The target is an SGNH/GDSL hydrolase family protein from Mucilaginibacter antarcticus.

Target sequence: MDPAPSVPIGVKETSTIVILGSSTAQGFGASSPDSSWAKKLEVFMNKKSKSNFVNLAYGGFTTYHVLPSGCTAPEKIQPDTARNITKALSYKPTLVIISLPNNDVANNYTNKEIVENFGKLTHILDSSKIQYIVFSTQPRDFTTLEQRRQITTLNDTLKAVYGYHFNDFLAALSDTDYFIKPEVAYGDAVHINNAGHTIIFNAISKHALLTNSCKCSVSN

Starting nanobody, numbered sequentially along the chain: QVQLVESGGGLVQAGGSLRLSCAASGATISRLSITWFRQAPGKEREFVAAVFSVNGSTTYLPSVKGRFTISRDNAKNTVYLQMSSLKPEDTAVYYCGGIEEPSSIRPKRYKYWGQGTQVTVSS

Every structure and binding outcome here comes from computation, and none has been measured.

Let's talk about S53A. The binder's S53 sits in CDR2 and has no steady contact with the target. The mutation is predicted to help binding, so this design becomes the running best. A53 makes no steady contact either, which leaves the gain unexplained by the interface, though an effect on the shape of the loop is possible.

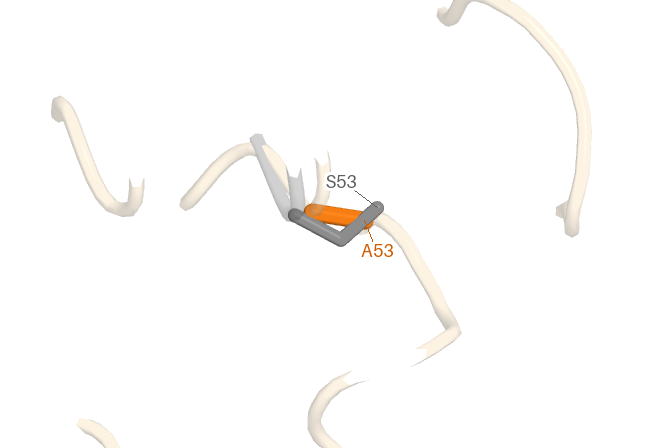
S53A is shown with the old side chain in gray and the new one in orange, and no target residue, which would be blue, is close enough to be drawn. The close-ups each come from a single predicted structure, whose polar contacts are dashed; only those that persist from model to model count as bonds in the text.

Next is S103V, in CDR3, where the serine hydrogen-bonds to the backbone of the target's G187. For our notes, this variant is predicted to bind far less tightly than the running best. It finds no reliable pose on the target. Valine cannot make that hydrogen bond, but the likelier trouble is that its branched side chain needs more room than this spot offers.

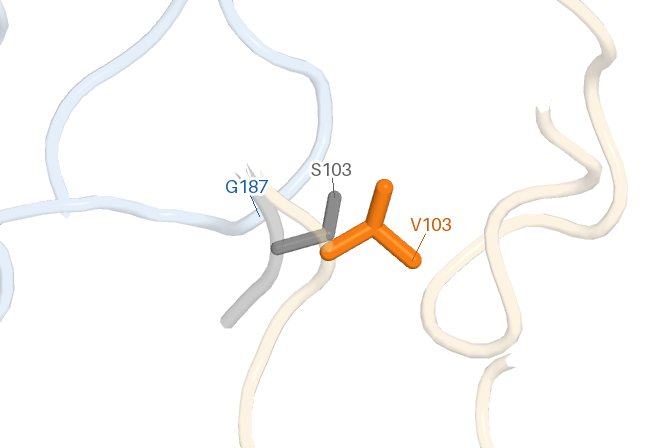
S103V is shown beside the target's G187.

Back in CDR2, V54R replaces a valine that rests against the target's Y186, G187 and D188. So, this variant versus the running best: its predicted binding is far weaker. No convincing complex forms. Arginine might look like a partner for D188, but a long, charged chain is probably a poor substitute for a compact nonpolar group lying against this loop.

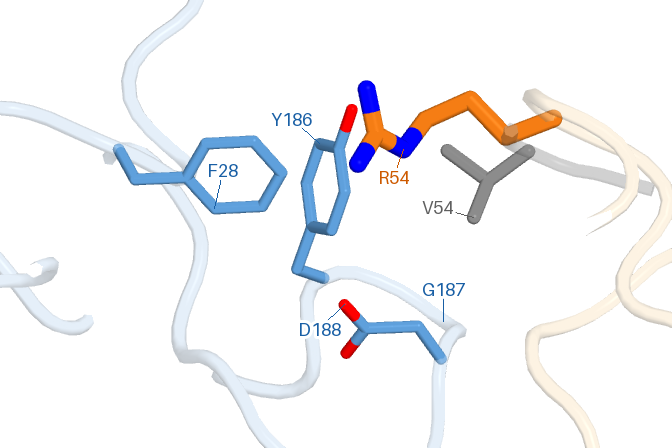
V54R is laid onto the earlier design's pose, with the target's F28, Y186, G187 and D188.

The binder's F52, also in CDR2, lies against the target's G187, D188 and A189. If we introduce F52Y, what we see is about the same predicted binding, and the running best stays. Tyrosine touches the same residues, and the binder's P102 now settles against G187. The ring seems to do the work, with the added hydroxyl bringing no clear benefit.

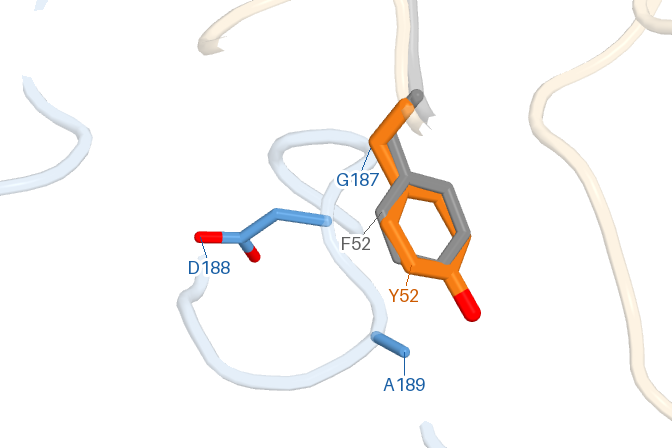
F52Y is shown with the target's G187, D188 and A189.

Let's turn to S104L, at a CDR3 serine that only grazes the target's D141. This mutation is predicted to hurt binding badly. Leucine brushes D141, I180 and P182 on the target without nestling against any of them. Those light contacts don't explain so large a loss, although a greasy group beside an aspartate, or a disturbed CDR3, could contribute.

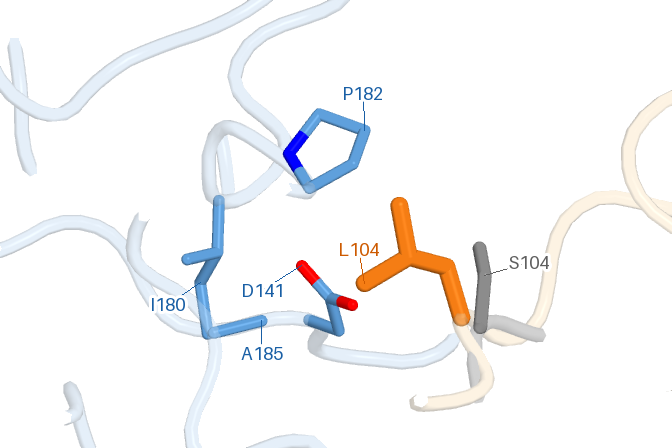
S104L is shown with the target's D141, I180, P182 and A185.

Now take F52W, at the phenylalanine that covers the target's G187, D188 and A189. This variant is predicted to bind more tightly than the running best, and takes its place, carrying S53A along. Tryptophan keeps those contacts and adds a hydrogen bond to the backbone of D188. Small residues such as glycine and alanine let a flat ring come close to the main chain, and the indole NH probably supplies a well-placed donor that neither phenylalanine nor tyrosine offers.

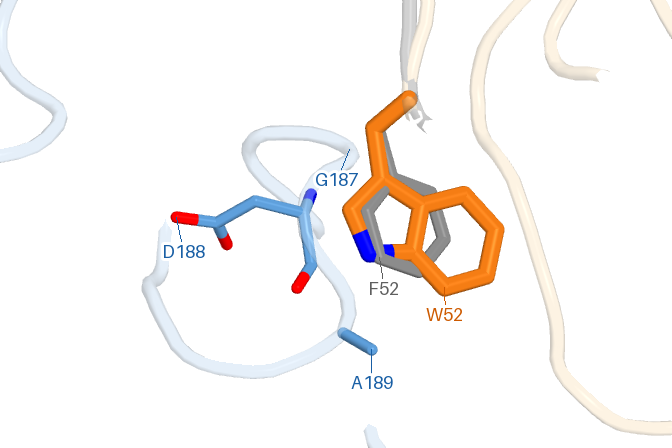
F52W is shown with the target's G187, D188 and A189.

R106Y takes us to a CDR3 arginine that forms a salt bridge with the target's D175 and leans on its F179. Set against the running best, the variant is expected to bind far more weakly. It has no dependable pose. The salt bridge is necessarily gone, but shape may matter more, since a rigid ring cannot bend along the surface as arginine does.

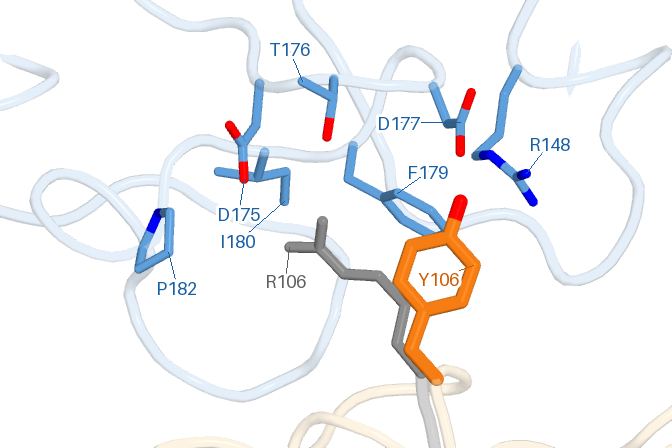
R106Y is laid onto the earlier design's pose, with target residues including D175, T176, F179 and I180.

We return to the binder's V54 and its contacts with the target's Y186, G187 and D188. If we introduce V54K, we see looser predicted binding. Lysine still meets Y186 and G187 but loses D188, and the binder's W52 loses its contact with G187. Neither lysine nor arginine profits from the nearby aspartate, which suggests that a close fit matters more here than an opposite charge.

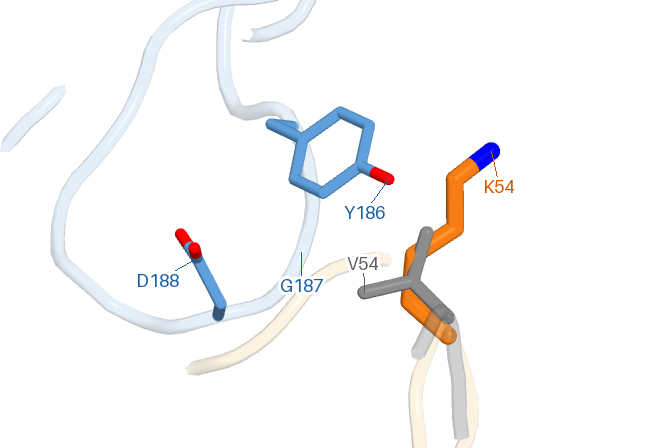
V54K is shown with the target's Y186, G187 and D188.

Let's talk about R31S, in CDR1, where the arginine makes no lasting contact with the target. The mutation leaves predicted binding essentially unchanged, and is not carried forward. Serine makes no lasting contact either, so this position appears to lie outside the working interface.

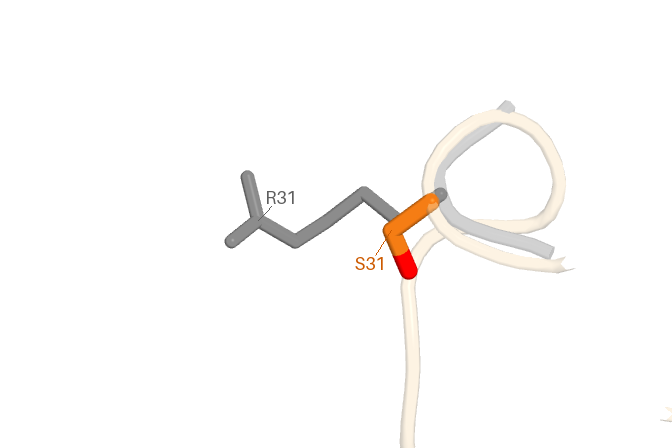
R31S is shown on its own, with no target residue near enough to be drawn.

Next comes N55F, in CDR2. This asparagine hydrogen-bonds to the target's D188 in the starting design, but in the running best it only skims the target's F28, Y186 and D188. We note that the variant is predicted to bind much less tightly. No trustworthy pose emerges. Despite the aromatic neighbors, phenylalanine may be too bulky here, or the CDR2 turn may depend on backbone angles that asparagine adopts more easily.

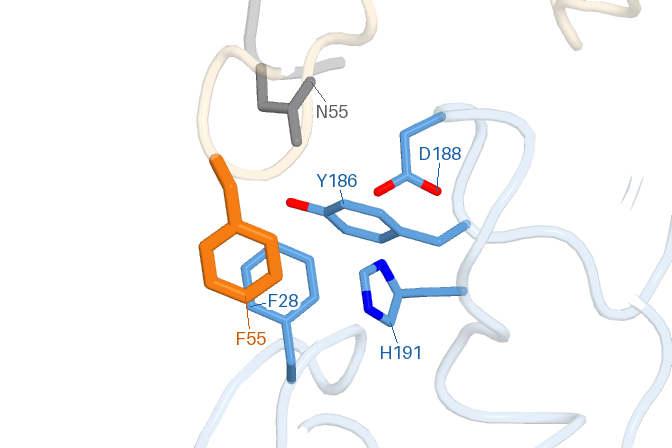
N55F is laid onto the earlier design's pose, with the target's F28, Y186, D188 and H191.

R106L revisits the arginine that pairs with the target's D175 and lies along F179. So, R106L versus the running best: they are predicted to bind about the same, and we keep arginine. Leucine gives up the salt bridge but holds on to F179. This suggests that nonpolar contact with F179 is much of the position's value, and that losing the charge does not by itself account for the tyrosine result.

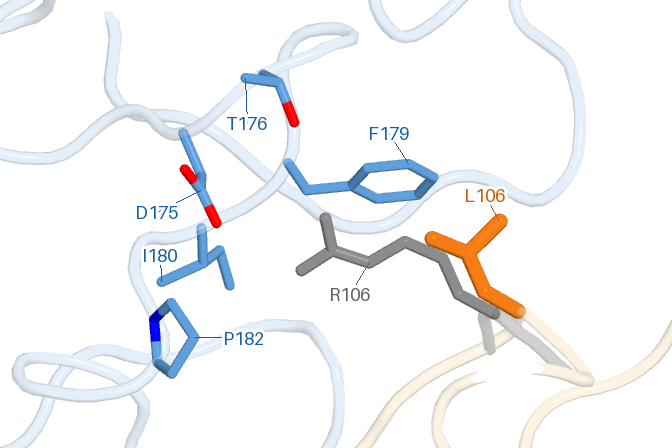
R106L is shown with the target's D175, T176, F179, I180 and P182.

At the same position, R106W swaps out the arginine that touches D175 and F179. If we introduce it, predicted binding becomes far looser. The nanobody no longer has a well-defined placement on the target. Tryptophan is hydrophobic, as leucine is, so its broad, stiff ring system is the likely obstacle.

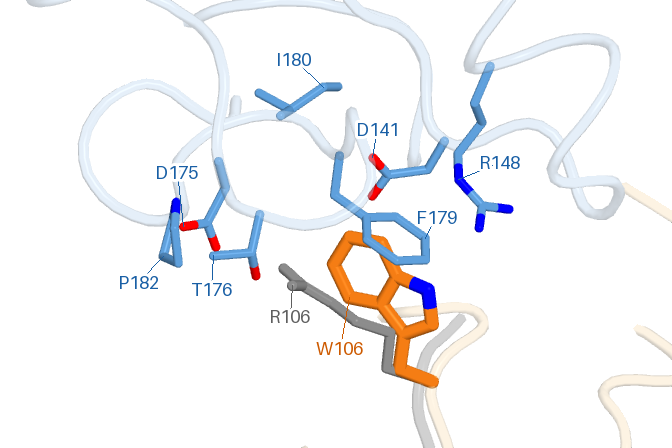
R106W is laid onto the earlier design's pose, with target residues including R148, D175, F179 and I180.

Let's consider R106F, again starting from the arginine and its contacts with D175 and F179. This mutation is predicted to hurt binding severely. Once more there is no reliable pose, this time with a ring that carries no polar group. Taken together, the variants suggest that this site accepts flexible or aliphatic side chains and has no suitable space for an aromatic one.

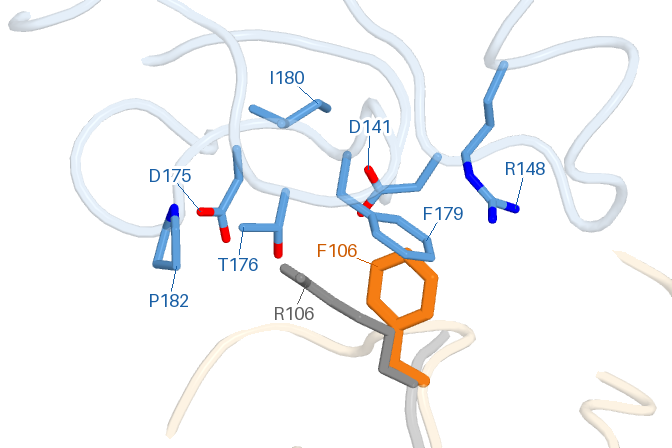
R106F is laid onto the earlier design's pose, with target residues including D175, T176, F179 and P182.

Next door in CDR3 is I105R, at an isoleucine tucked against the target's D141, T143 and F179. This variant is expected to bind far less tightly than the running best. It yields no credible complex. Isoleucine probably fills a snug, partly nonpolar space, where arginine would be too long and its charge costly to bury, even with D141 nearby.

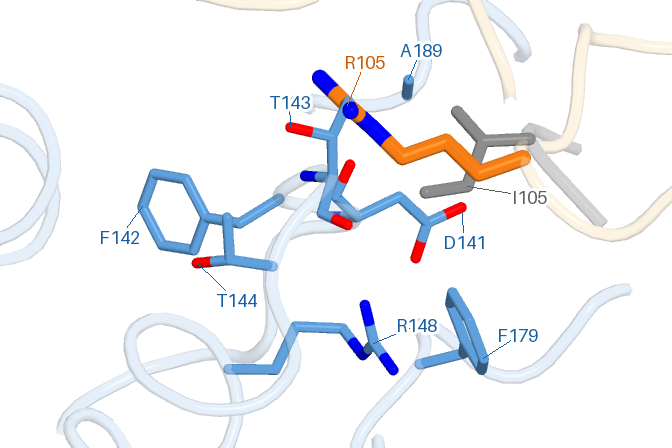
I105R is laid onto the earlier design's pose, with target residues including D141, F142, T143 and F179.

Further along CDR3, R109I replaces an arginine that rests on the target's P182. Compared with the running best, the variant is predicted to bind more weakly. Isoleucine has no steady contact with the target. It looks like a matter of reach: arginine's long chain can get to the proline ring, while the shorter side chain apparently cannot.

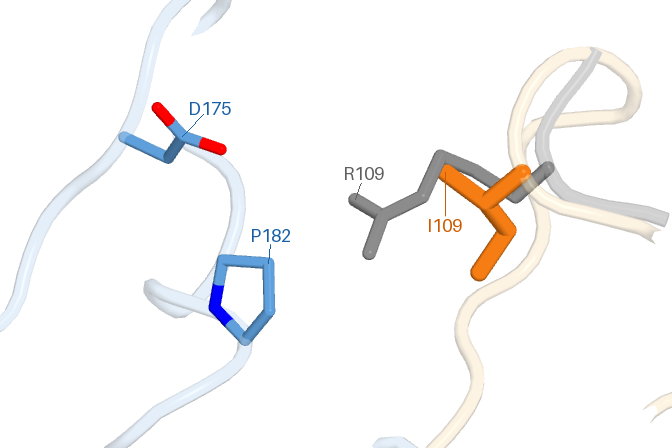
R109I is shown with the target's D175 and P182.

In the running best, the binder's S103 sits against the target's G187. If we introduce S103G, we see tighter predicted binding, and this design becomes the running best, with S53A and F52W retained. Glycine touches G187 only lightly, so added contact is not the explanation. Alongside the valine result, this suggests that space is tight and serine's hydroxyl is dispensable. Removing the side chain may ease crowding or let CDR3 bend more comfortably.

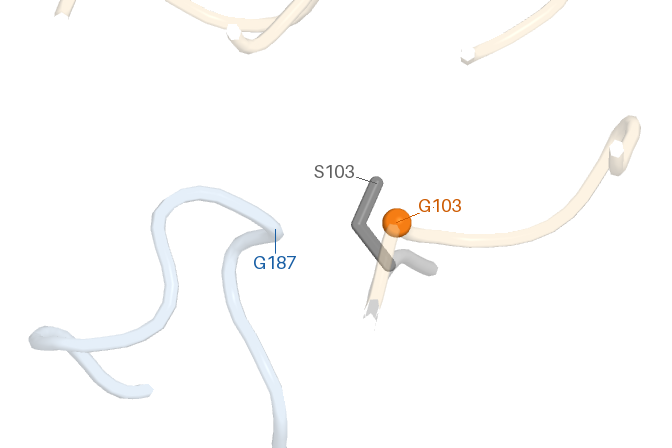
S103G is shown beside the target's G187.

Let's talk about P102S, at a CDR3 proline in glancing contact with the target's P182, A185, Y186 and G187. The mutation is predicted to hurt binding, so the proline stays. Serine does form a hydrogen bond to the backbone of A185, but that appears not to be enough. Proline may hold the loop in shape, which could matter especially with a flexible glycine next to it.

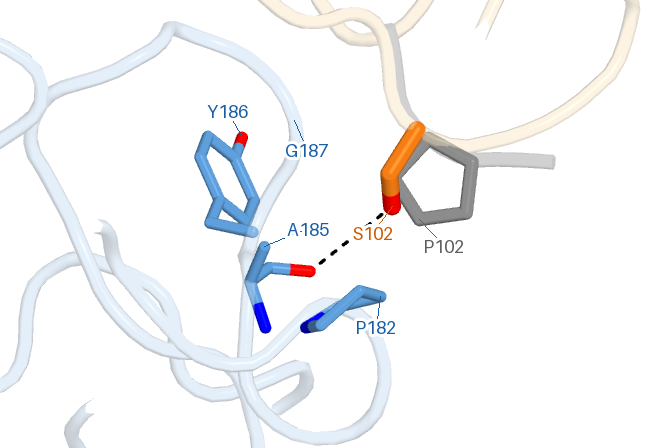
P102S is shown with the target's P182, A185, Y186 and G187.

The best design overall therefore carries F52W, S53A and S103G, and its predicted binding is far better than that of the starting nanobody, with a confidently modelled interface.

Final sequence: QVQLVESGGGLVQAGGSLRLSCAASGATISRLSITWFRQAPGKEREFVAAVWAVNGSTTYLPSVKGRFTISRDNAKNTVYLQMSSLKPEDTAVYYCGGIEEPGSIRPKRYKYWGQGTQVTVSS

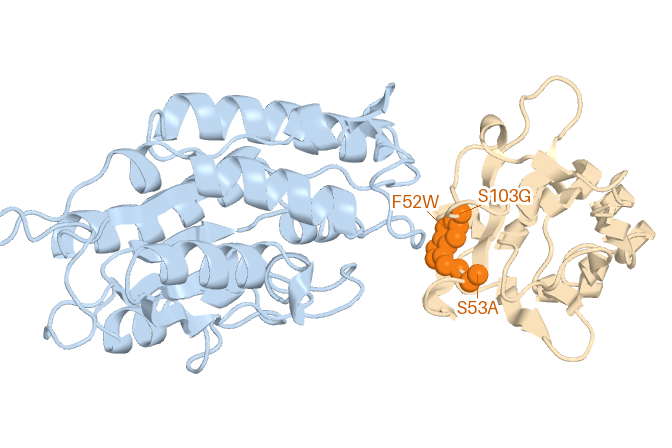
The whole final complex is shown with the target in pale blue, the binder in pale orange and the side chains that differ from the start as orange spheres.

So what does this target want from a binder? Along its loop from Y186 to A189, the predictions favor close packing by CDR2. That means an aromatic ring at binder position 52, best of all tryptophan with its hydrogen bond to the D188 backbone. It also means a compact valine at 54, and an asparagine at 55, which in the final design lies against Y186 and hydrogen-bonds to D188. Alanine is preferred to serine at 53, for reasons the contacts do not reveal.

Around the target's F179, the predictions favor aliphatic contact from CDR3. The binder's I105 fits against D141, T143 and F179, while its framework residue F47 also meets T143. Position 106 takes arginine or leucine against F179, and the final design's arginine also pairs with D175 and hydrogen-bonds to the backbone of I180. The binder's R109 supplies the reach to P182, and the loop does best with proline at 102, glycine at 103 and serine at 104.

The predictions argue against long, positively charged side chains at 54 and 105, aromatic rings at 55 and 106, larger hydrophobic groups at 103 and 104, and shortening 109. On this surface, they favor side chains that fit the available space over ones that merely offer an opposite charge or another hydrogen bond.